# Editing a minibinder against ribosomal silencing factor RsfS

The target is ribosomal silencing factor RsfS from Actinomycetes.

Target sequence: MSLPDATSQLASLVARAAHDRGGINPVLVDVTSKLALSDAFVVVSAPTDRQVRAIAEDIMDRIWAEHQRRPTHIEGRAEGTWVLLDYSELLVHVLSEDEREYYALERLWGDCPAVPIGVDTDEARAAAAERAAAHGVEASQ

Starting binder sequence: QEGEASAAEITRLAAEAQRAERESGKLVAEPNEDGVLLSPEDAFRARFYRLLENNSPNEVRAKLEDMIERARQ

Folding the sequences together gives this model.
């Protein structure tokens, strides 16, 4: 898998945000060989529409905080069964478990390289260490 | 910028086309170029990849929209 560094960094931020909100099985799909308009998708699911919406909102909040970017397009935000956040070089798909199984986006793009992302990276470990340190400071008050 | 197909549109339309064919009973197994019978889902993916290979993004959007309409006839 060979993605631009900026796309990889954005995908990692999305995966961390999703993981922190209970997102299930975040997967990065490199679509550069099949789709000229975007570099990659992140696909993640949640058990309920409420959690899907919460994950999507947290992802947008974190991308805004870190990069001052908003999606160019949002689909499905109110219904919460399939929320699509379009950041041009990266598409973010947050789906209910049932919708993820039904549409099978990973199978539709099955000839593209795909890897699980987010939970077992040096960045995730560093973020966990920072949270533990922050909690330790807060607890000592 | 308007009228130019986006990755989001193509992705959503491809999923919707597959759903429309599945729901109308038109998603069927098809042989590939080597004569191997592909499952209905794999056959759809092969058709979709041929669209992506052979067409501009605007053409892909138009063809996916046509596929949806035909599936619903």
């Amino acid at each position: 898998m060979s993605l631009p560094d900026a796309t990889s960094q954005l995908a990692s931020l999305v995966a961390r945000a999703a993981h922190d909100r209970g997102g299930i099985n975040p997967v990065l799909v490199d679509v550069t060989s099949k789709l000229a308009l975007s570099d990659a998708f992140v696909v993640v699911s949640a058990p309920t529409d409420r959690q899907v919406r919460a994950i999507a909102e947290d992802i947008m909040d974190r991308i805004w905080a870190e990069h001052q970017r908003r999606p160019t397009h949002i689909e499905g935000r109110a219904e919460g069964t399939w929320v699509l956040l379009d950041y041009s070089e990266l598409l973010v798909h947050v789906l209910s478990e049932d919708e993820r199984e039904y549409y099978a986006l990973e199978r539709l793009w099955g000839d593209c390289p795909a890897v699980p992302i987010g939970v077992d990276t040096d960045e995730a470990r560093a973020a966990a260490a920072e949270r533990a340190a922050a909690h330790g400071v807060e607890a000592s008050q | 910028q308007e009228g130019e197909a986006s990755a989001a549109e193509i992705t959503r339309l491809a999923a919707e086309a597959q759903r429309a064919e599945r729901e109308s009973g038109k998603l069927v197994a098809e042989p590939n170029e080597d004569g191997v019978l592909l499952s209905p889902e794999d056959a759809f993916r092969a058709r979709f990849y041929r669209l992506l290979e052979n067409n501009s993004p605007n053409e892909v959007r138009a063809k996916l929209e046509d596929m949806i309409e035909r599936a619903r006839q």

All structures and outcomes here are computational predictions, untested by experiment.

1. The first candidate makes T11K+F44Y in the starting binder, our initial parent sequence. T11, in helix 1, rests on target F41, and F44, in helix 2, on target L108. The pair is predicted to be severely damaging and is dropped. No reliable pose emerges. Burying a lysine among hydrophobic side chains is a likely cost, though the added hydroxyl at 44 may contribute.

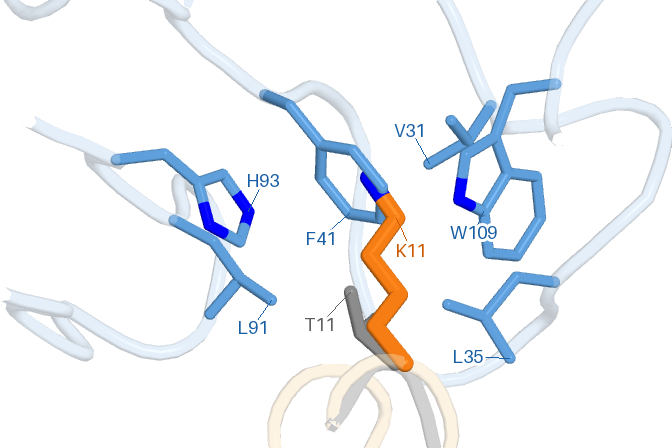
T11K laid onto the parent's pose near target F41, L91 and W109, with the old side chain gray, the new one orange and target residues blue. In every panel, a dashed line is a polar contact in that particular model; the text follows the consensus of the predictions, so the two can differ.

2. E23D shortens a helix 1 side chain that hydrogen-bonds to target Y102. It is predicted to be tolerated, with no real gain, so the parent sequence stays. D23 keeps the bond, suggesting that either acid can reach. Nearby, binder R19 trades its hydrogen bonds to target Y102 and Y103 for one to the Y102 backbone.

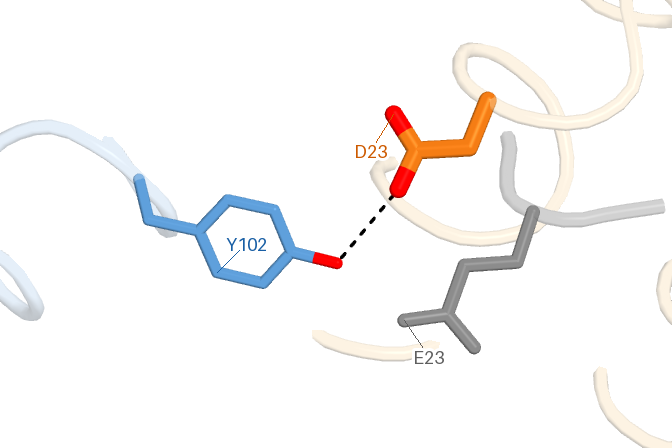
E23D beside target Y102.

3. In A15R+L51I, A15 of helix 1 lies against target W82 and Y103, while L51 of helix 2 has no lasting target contact. The combination is predicted to be damaging. The binder cannot be placed with confidence, perhaps because arginine overfills the space between the aromatic rings.

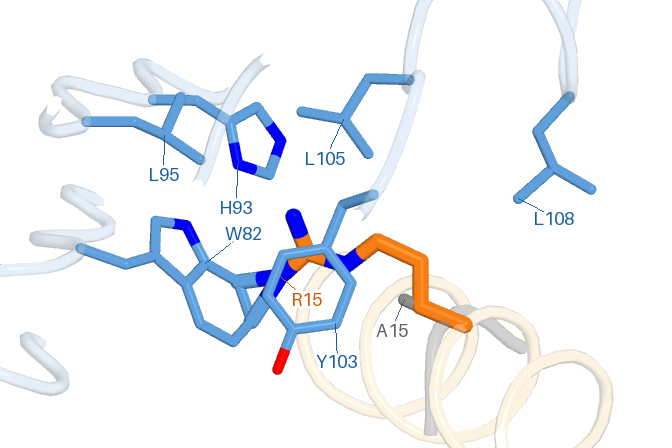
A15R near target W82, Y103 and L105.

4. R12P+E23L alters helix 1 where R12 leans on target W82 and E23 bonds to target Y102. These edits are predicted to be damaging, and the pose is uncertain. Proline probably disturbs the helix, and a leucine side chain cannot hydrogen-bond to the tyrosine.

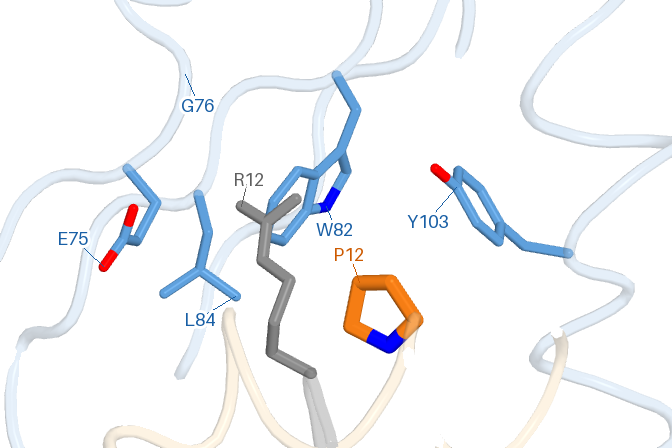
R12P near target E75, W82 and L84.

5. Next comes I10W+R45D. I10 grazes target L37. R45, in helix 2, lies on target L108, pairs with D111 and bonds to the backbone of R107, close to that residue's positive charge. The prediction is severely damaging, with no dependable pose. Aspartate may be repelled by target D111, although the bulky tryptophan could also be responsible.

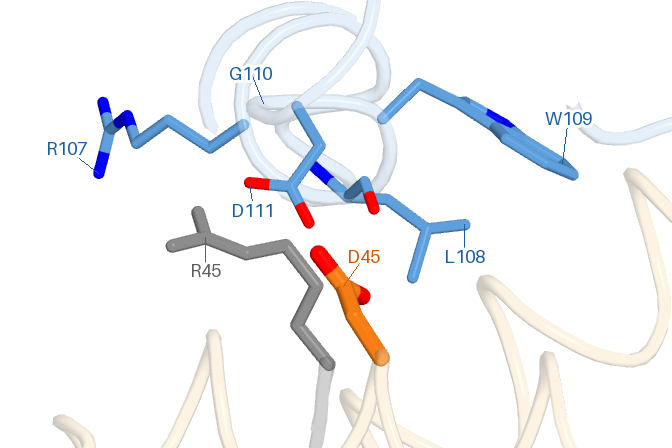
R45D beside target R107, L108 and D111.

6. A5L+A8Y enlarges two alanines: A5, in a loop, brushes target L37, and A8, in helix 1, sits against target L84 and D86. Together they are predicted to be damaging. The binding geometry is unresolved, but the close approach at position 8 plausibly leaves no room for a ring.

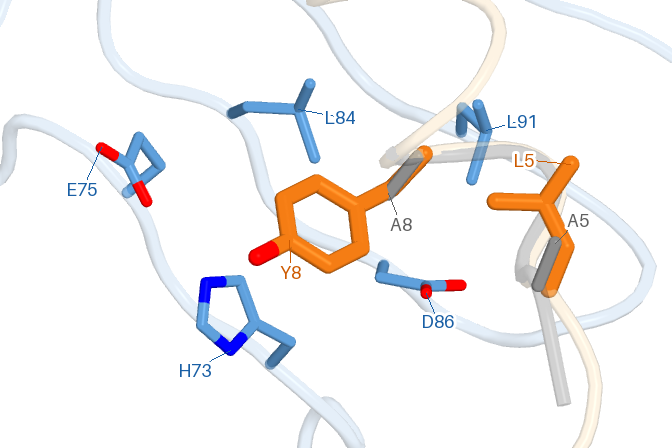
A5L+A8Y with target H73, L84 and D86.

7. A14G+R45Q removes a methyl group that skims target L108 and replaces the arginine lying by target R107, L108 and D111. This candidate is predicted to be advantageous and becomes the parent sequence. Q45 still rests on L108 and hydrogen-bonds to the backbones of R107 and L108, while G14 remains marginal. Relief of repulsion from R107 may outweigh the lost salt bridge to D111, but neither edit is tested alone.

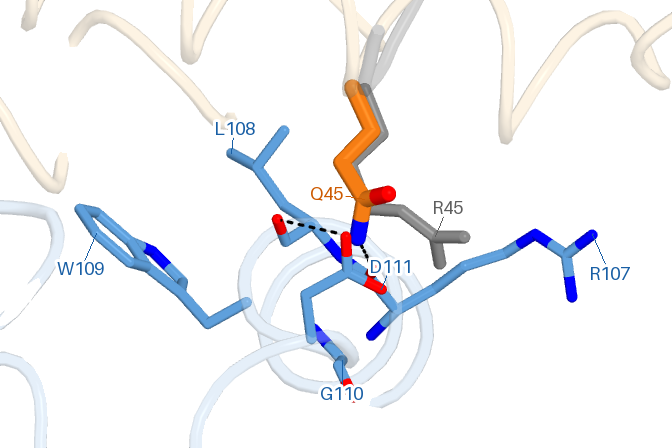
R45Q beside target R107, L108 and D111.

8. In the new parent, T11 contacts target F41 and H93, and L52 of helix 2 contacts target W109. Changing both, as T11M+L52Y, is predicted to be severely damaging. No trustworthy pose results. Both replacements are larger, so either might crowd this hydrophobic patch.

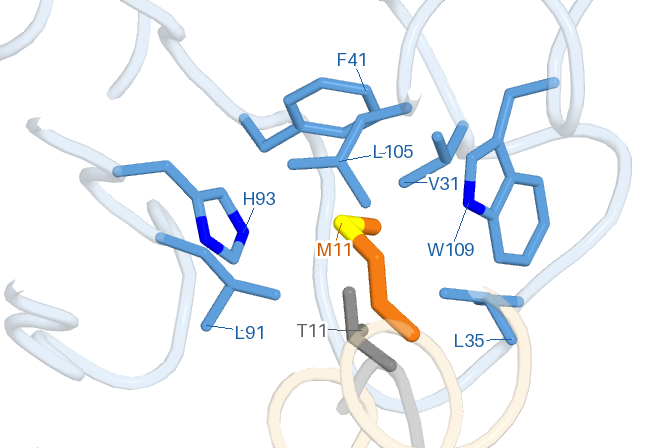
T11M among target F41, L91, H93 and W109.

9. R12W+E41I replaces two charged residues. R12 now lies on target E75 and W82, forming a salt bridge with the former and a hydrogen bond to the latter's backbone; E41, in helix 2, leans on target R107. The edits are predicted to be damaging. W12 covers target E75, W82 and L84, and I41 stays against R107. The added nonpolar surface seems a poor exchange for the lost charges.

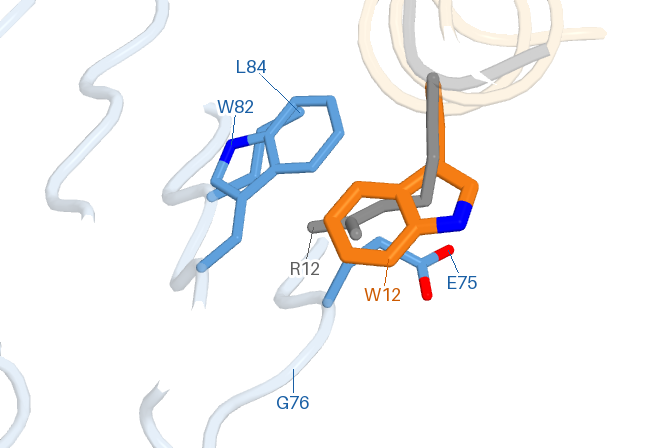
R12W with target E75, W82 and L84.

10. Y49L changes a helix 2 tyrosine that nestles against target K34, W109 and D111 and bonds to the L108 backbone. On its own, it is predicted to be damaging. L49 makes only glancing contact with L108 and D111, and a new salt bridge from binder E53 to target K34 does not compensate. The site appears to need tyrosine's reach and hydroxyl.

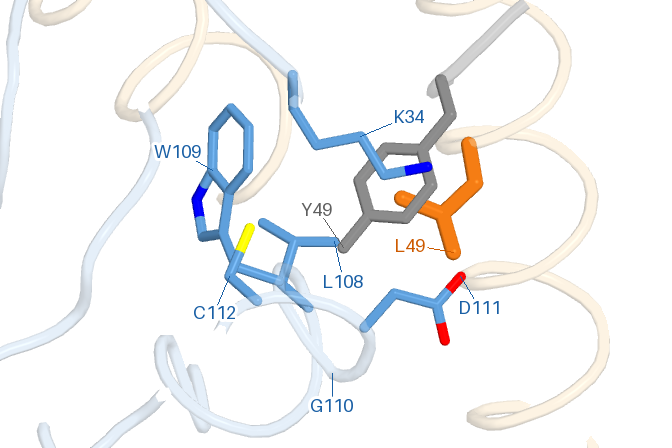
Y49L among target K34, L108, W109 and D111.

11. With S39D+Q45H, the edits fall on a loop serine bonded to target R107 and the glutamine bonded to the target backbone at R107 and L108. The predicted effect is damaging. D39 forms a salt bridge with R107, while H45 touches target L108, G110 and D111 and keeps only the L108 backbone bond. Losing the R107 backbone bond may cost more than the new ion pair returns.

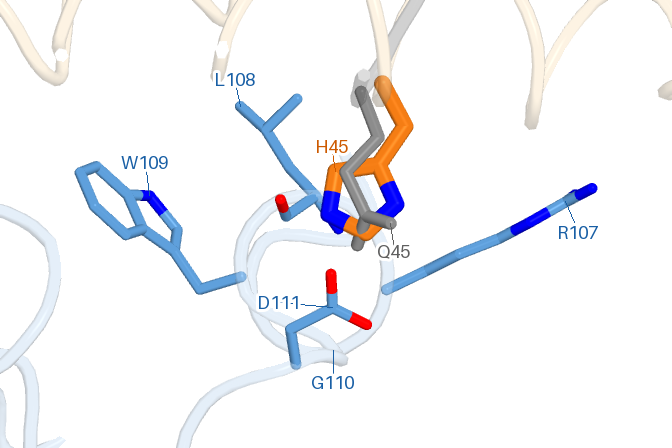
Q45H beside target R107, L108, G110 and D111.

12. R12A trims away the arginine that engages target E75 and W82. This single edit is predicted to be damaging. A12 scarcely reaches target W82 and L84, and both the salt bridge and the backbone bond disappear, which argues that the arginine's contacts help hold helix 1 in place.

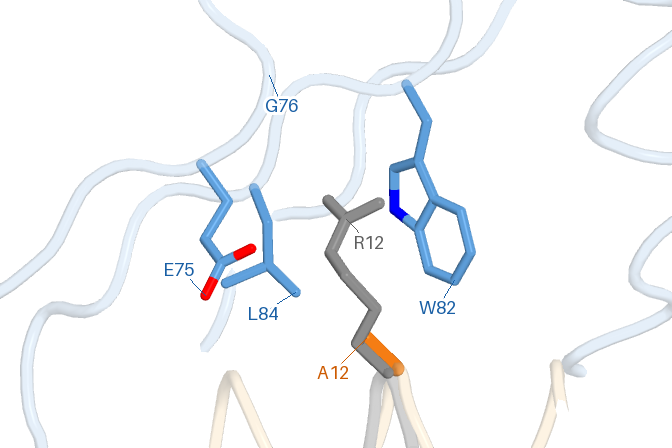
R12A near target E75, W82 and L84.

13. S6I+G14M adds bulk at lightly engaged positions: loop residue S6 brushes target L37 and D86, and G14 skims target L108. The pair is predicted to be severely damaging, leaving no convincing pose. A faint contact need not mean spare room, and either larger residue might push the binder away.

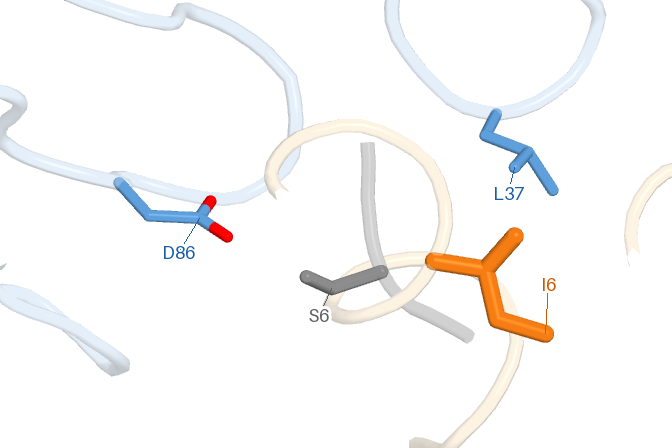
S6I beside target L37 and D86.

14. R12K+L52A keeps a positive charge by target E75 and W82 while shortening the leucine on target W109. It is predicted to be strongly damaging, and the binder's placement is unreliable. Lysine may not reproduce arginine's flat, hydrogen-bonding head, and alanine probably leaves W109 less covered, but the two effects cannot be separated.

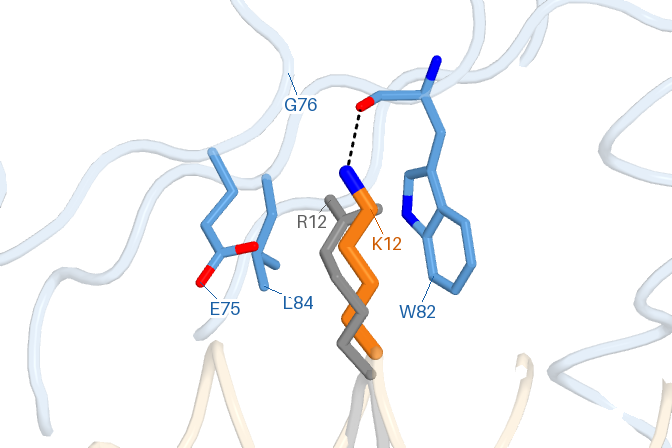
R12K near target E75 and W82.

15. T11V swaps a hydroxyl for a methyl on the residue facing target F41 and H93. The edit is predicted to be advantageous and joins the parent sequence. V11 settles against target F41, L91 and W109, although binder R12 loses its salt bridge to target E75 and binder S39 its bond to target R107. Valine likely suits this greasy site by removing polarity without the extra length of lysine or methionine.

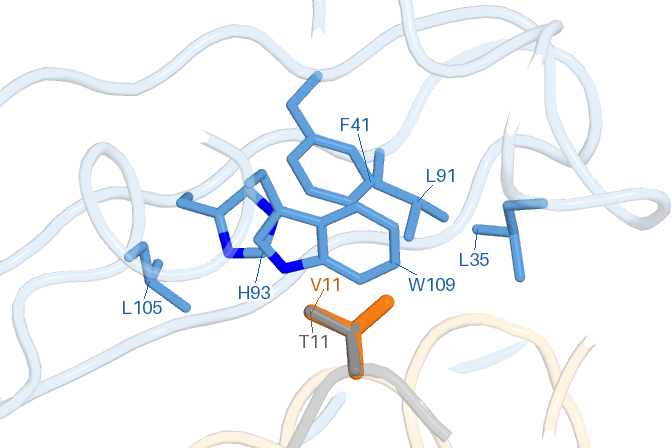
T11V among target F41, L91, H93 and W109.

16. R22A+A62D acts at the periphery: R22 of helix 1 just reaches target Y102, and A62 of helix 3 has no persistent target contact. Predicted to be advantageous, both edits pass into the parent sequence. Neither new residue steadily touches the target. Elsewhere, binder R12 regains its salt bridge to target E75, binder E23 rests on target Y102, and binder R19 shifts its Y102 bond to the backbone. Direct contacts do not explain the gain, which may be indirect.

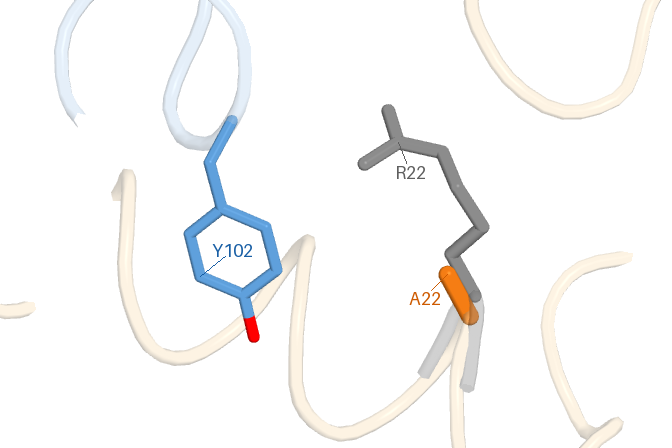
R22A near target Y102.

17. E41I now comes alone, at a glutamate that only grazes target R107. It is predicted to be damaging, even though I41 makes fuller contact with R107. An acid near that arginine may offer useful attraction without a close fit. This also means R12W cannot take all the blame in candidate 9.

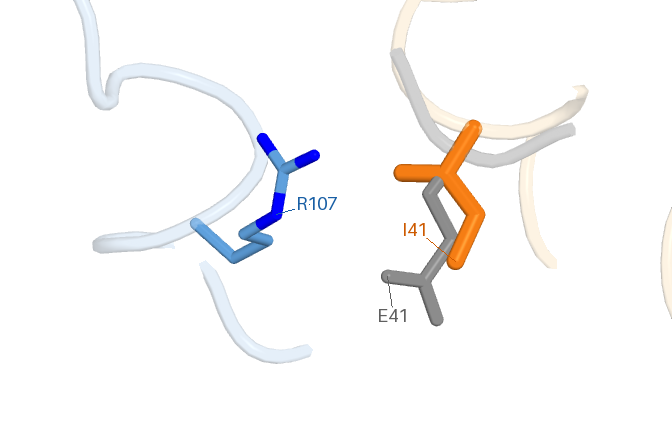
E41I beside target R107.

18. E23D returns in a parent where E23 both touches and hydrogen-bonds to target Y102. The edit is predicted to be tolerated, essentially neutral, and is not adopted. D23 preserves both interactions, while binder R19 loses its bond to the Y102 backbone. The acid's length again seems to matter little.

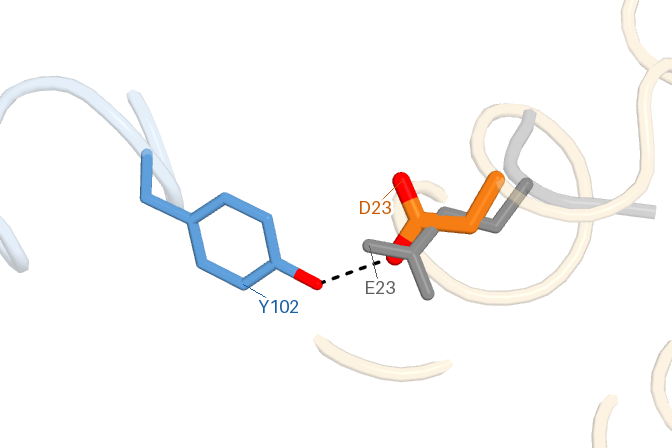
E23D with target Y102.

19. E9K+P57L reverses a helix 1 charge at the fringe of target E75 and replaces the helix 3 proline resting on target L37. The outcome is predicted to be damaging. K9 and L57 keep similar contacts, but binder R12 loses its salt bridge to E75. Lysine might compete with R12, or proline might help shape helix 3.

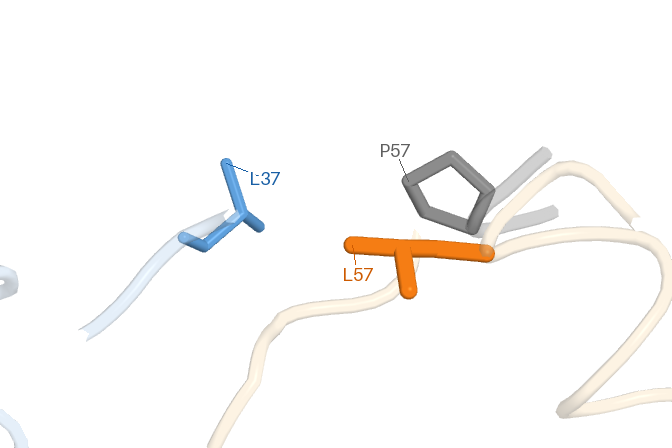
P57L beside target L37.

The best design is candidate 16, which carries T11V+A14G+R22A+R45Q+A62D. It is predicted to be far better than the start, and its interface is modelled with confidence.

Final binder sequence: QEGEASAAEIVRLGAEAQRAEAESGKLVAEPNEDGVLLSPEDAFQARFYRLLENNSPNEVRDKLEDMIERARQ

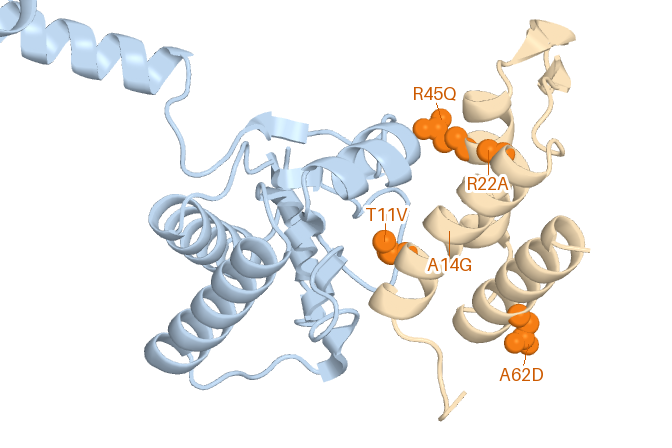
The final complex, with the target pale blue, the binder pale orange and side chains that differ from the start as orange spheres.

Along binder helix 1, the predictions favor compact nonpolar residues: valine at 11 against target F41 and L91, with alanines retained at 7, 8 and 15 against target L37, L84 and W82, respectively. They favor arginine at 12 for target E75 and W82. Binder R19 lies on target Y102 and Y103, and either acid at 23 can bond to Y102.

On helix 2, the favored design covers target L108 and W109 with binder F44, F48 and L52, and bonds to the target backbone through tyrosine at 49 and a neutral glutamine at 45. Glutamate is preferred to isoleucine at 41, near target R107, and binder P57 in helix 3 stays on target L37.

The clearest things to avoid are trimming binder R12 or Y49 and making position 41 hydrophobic. Less certainly, because the evidence comes from paired edits, the predictions also disfavor long or bulky side chains at 6, 8, 11, 14 and 15, proline within helix 1, an acid at 45 and a change of size at 52.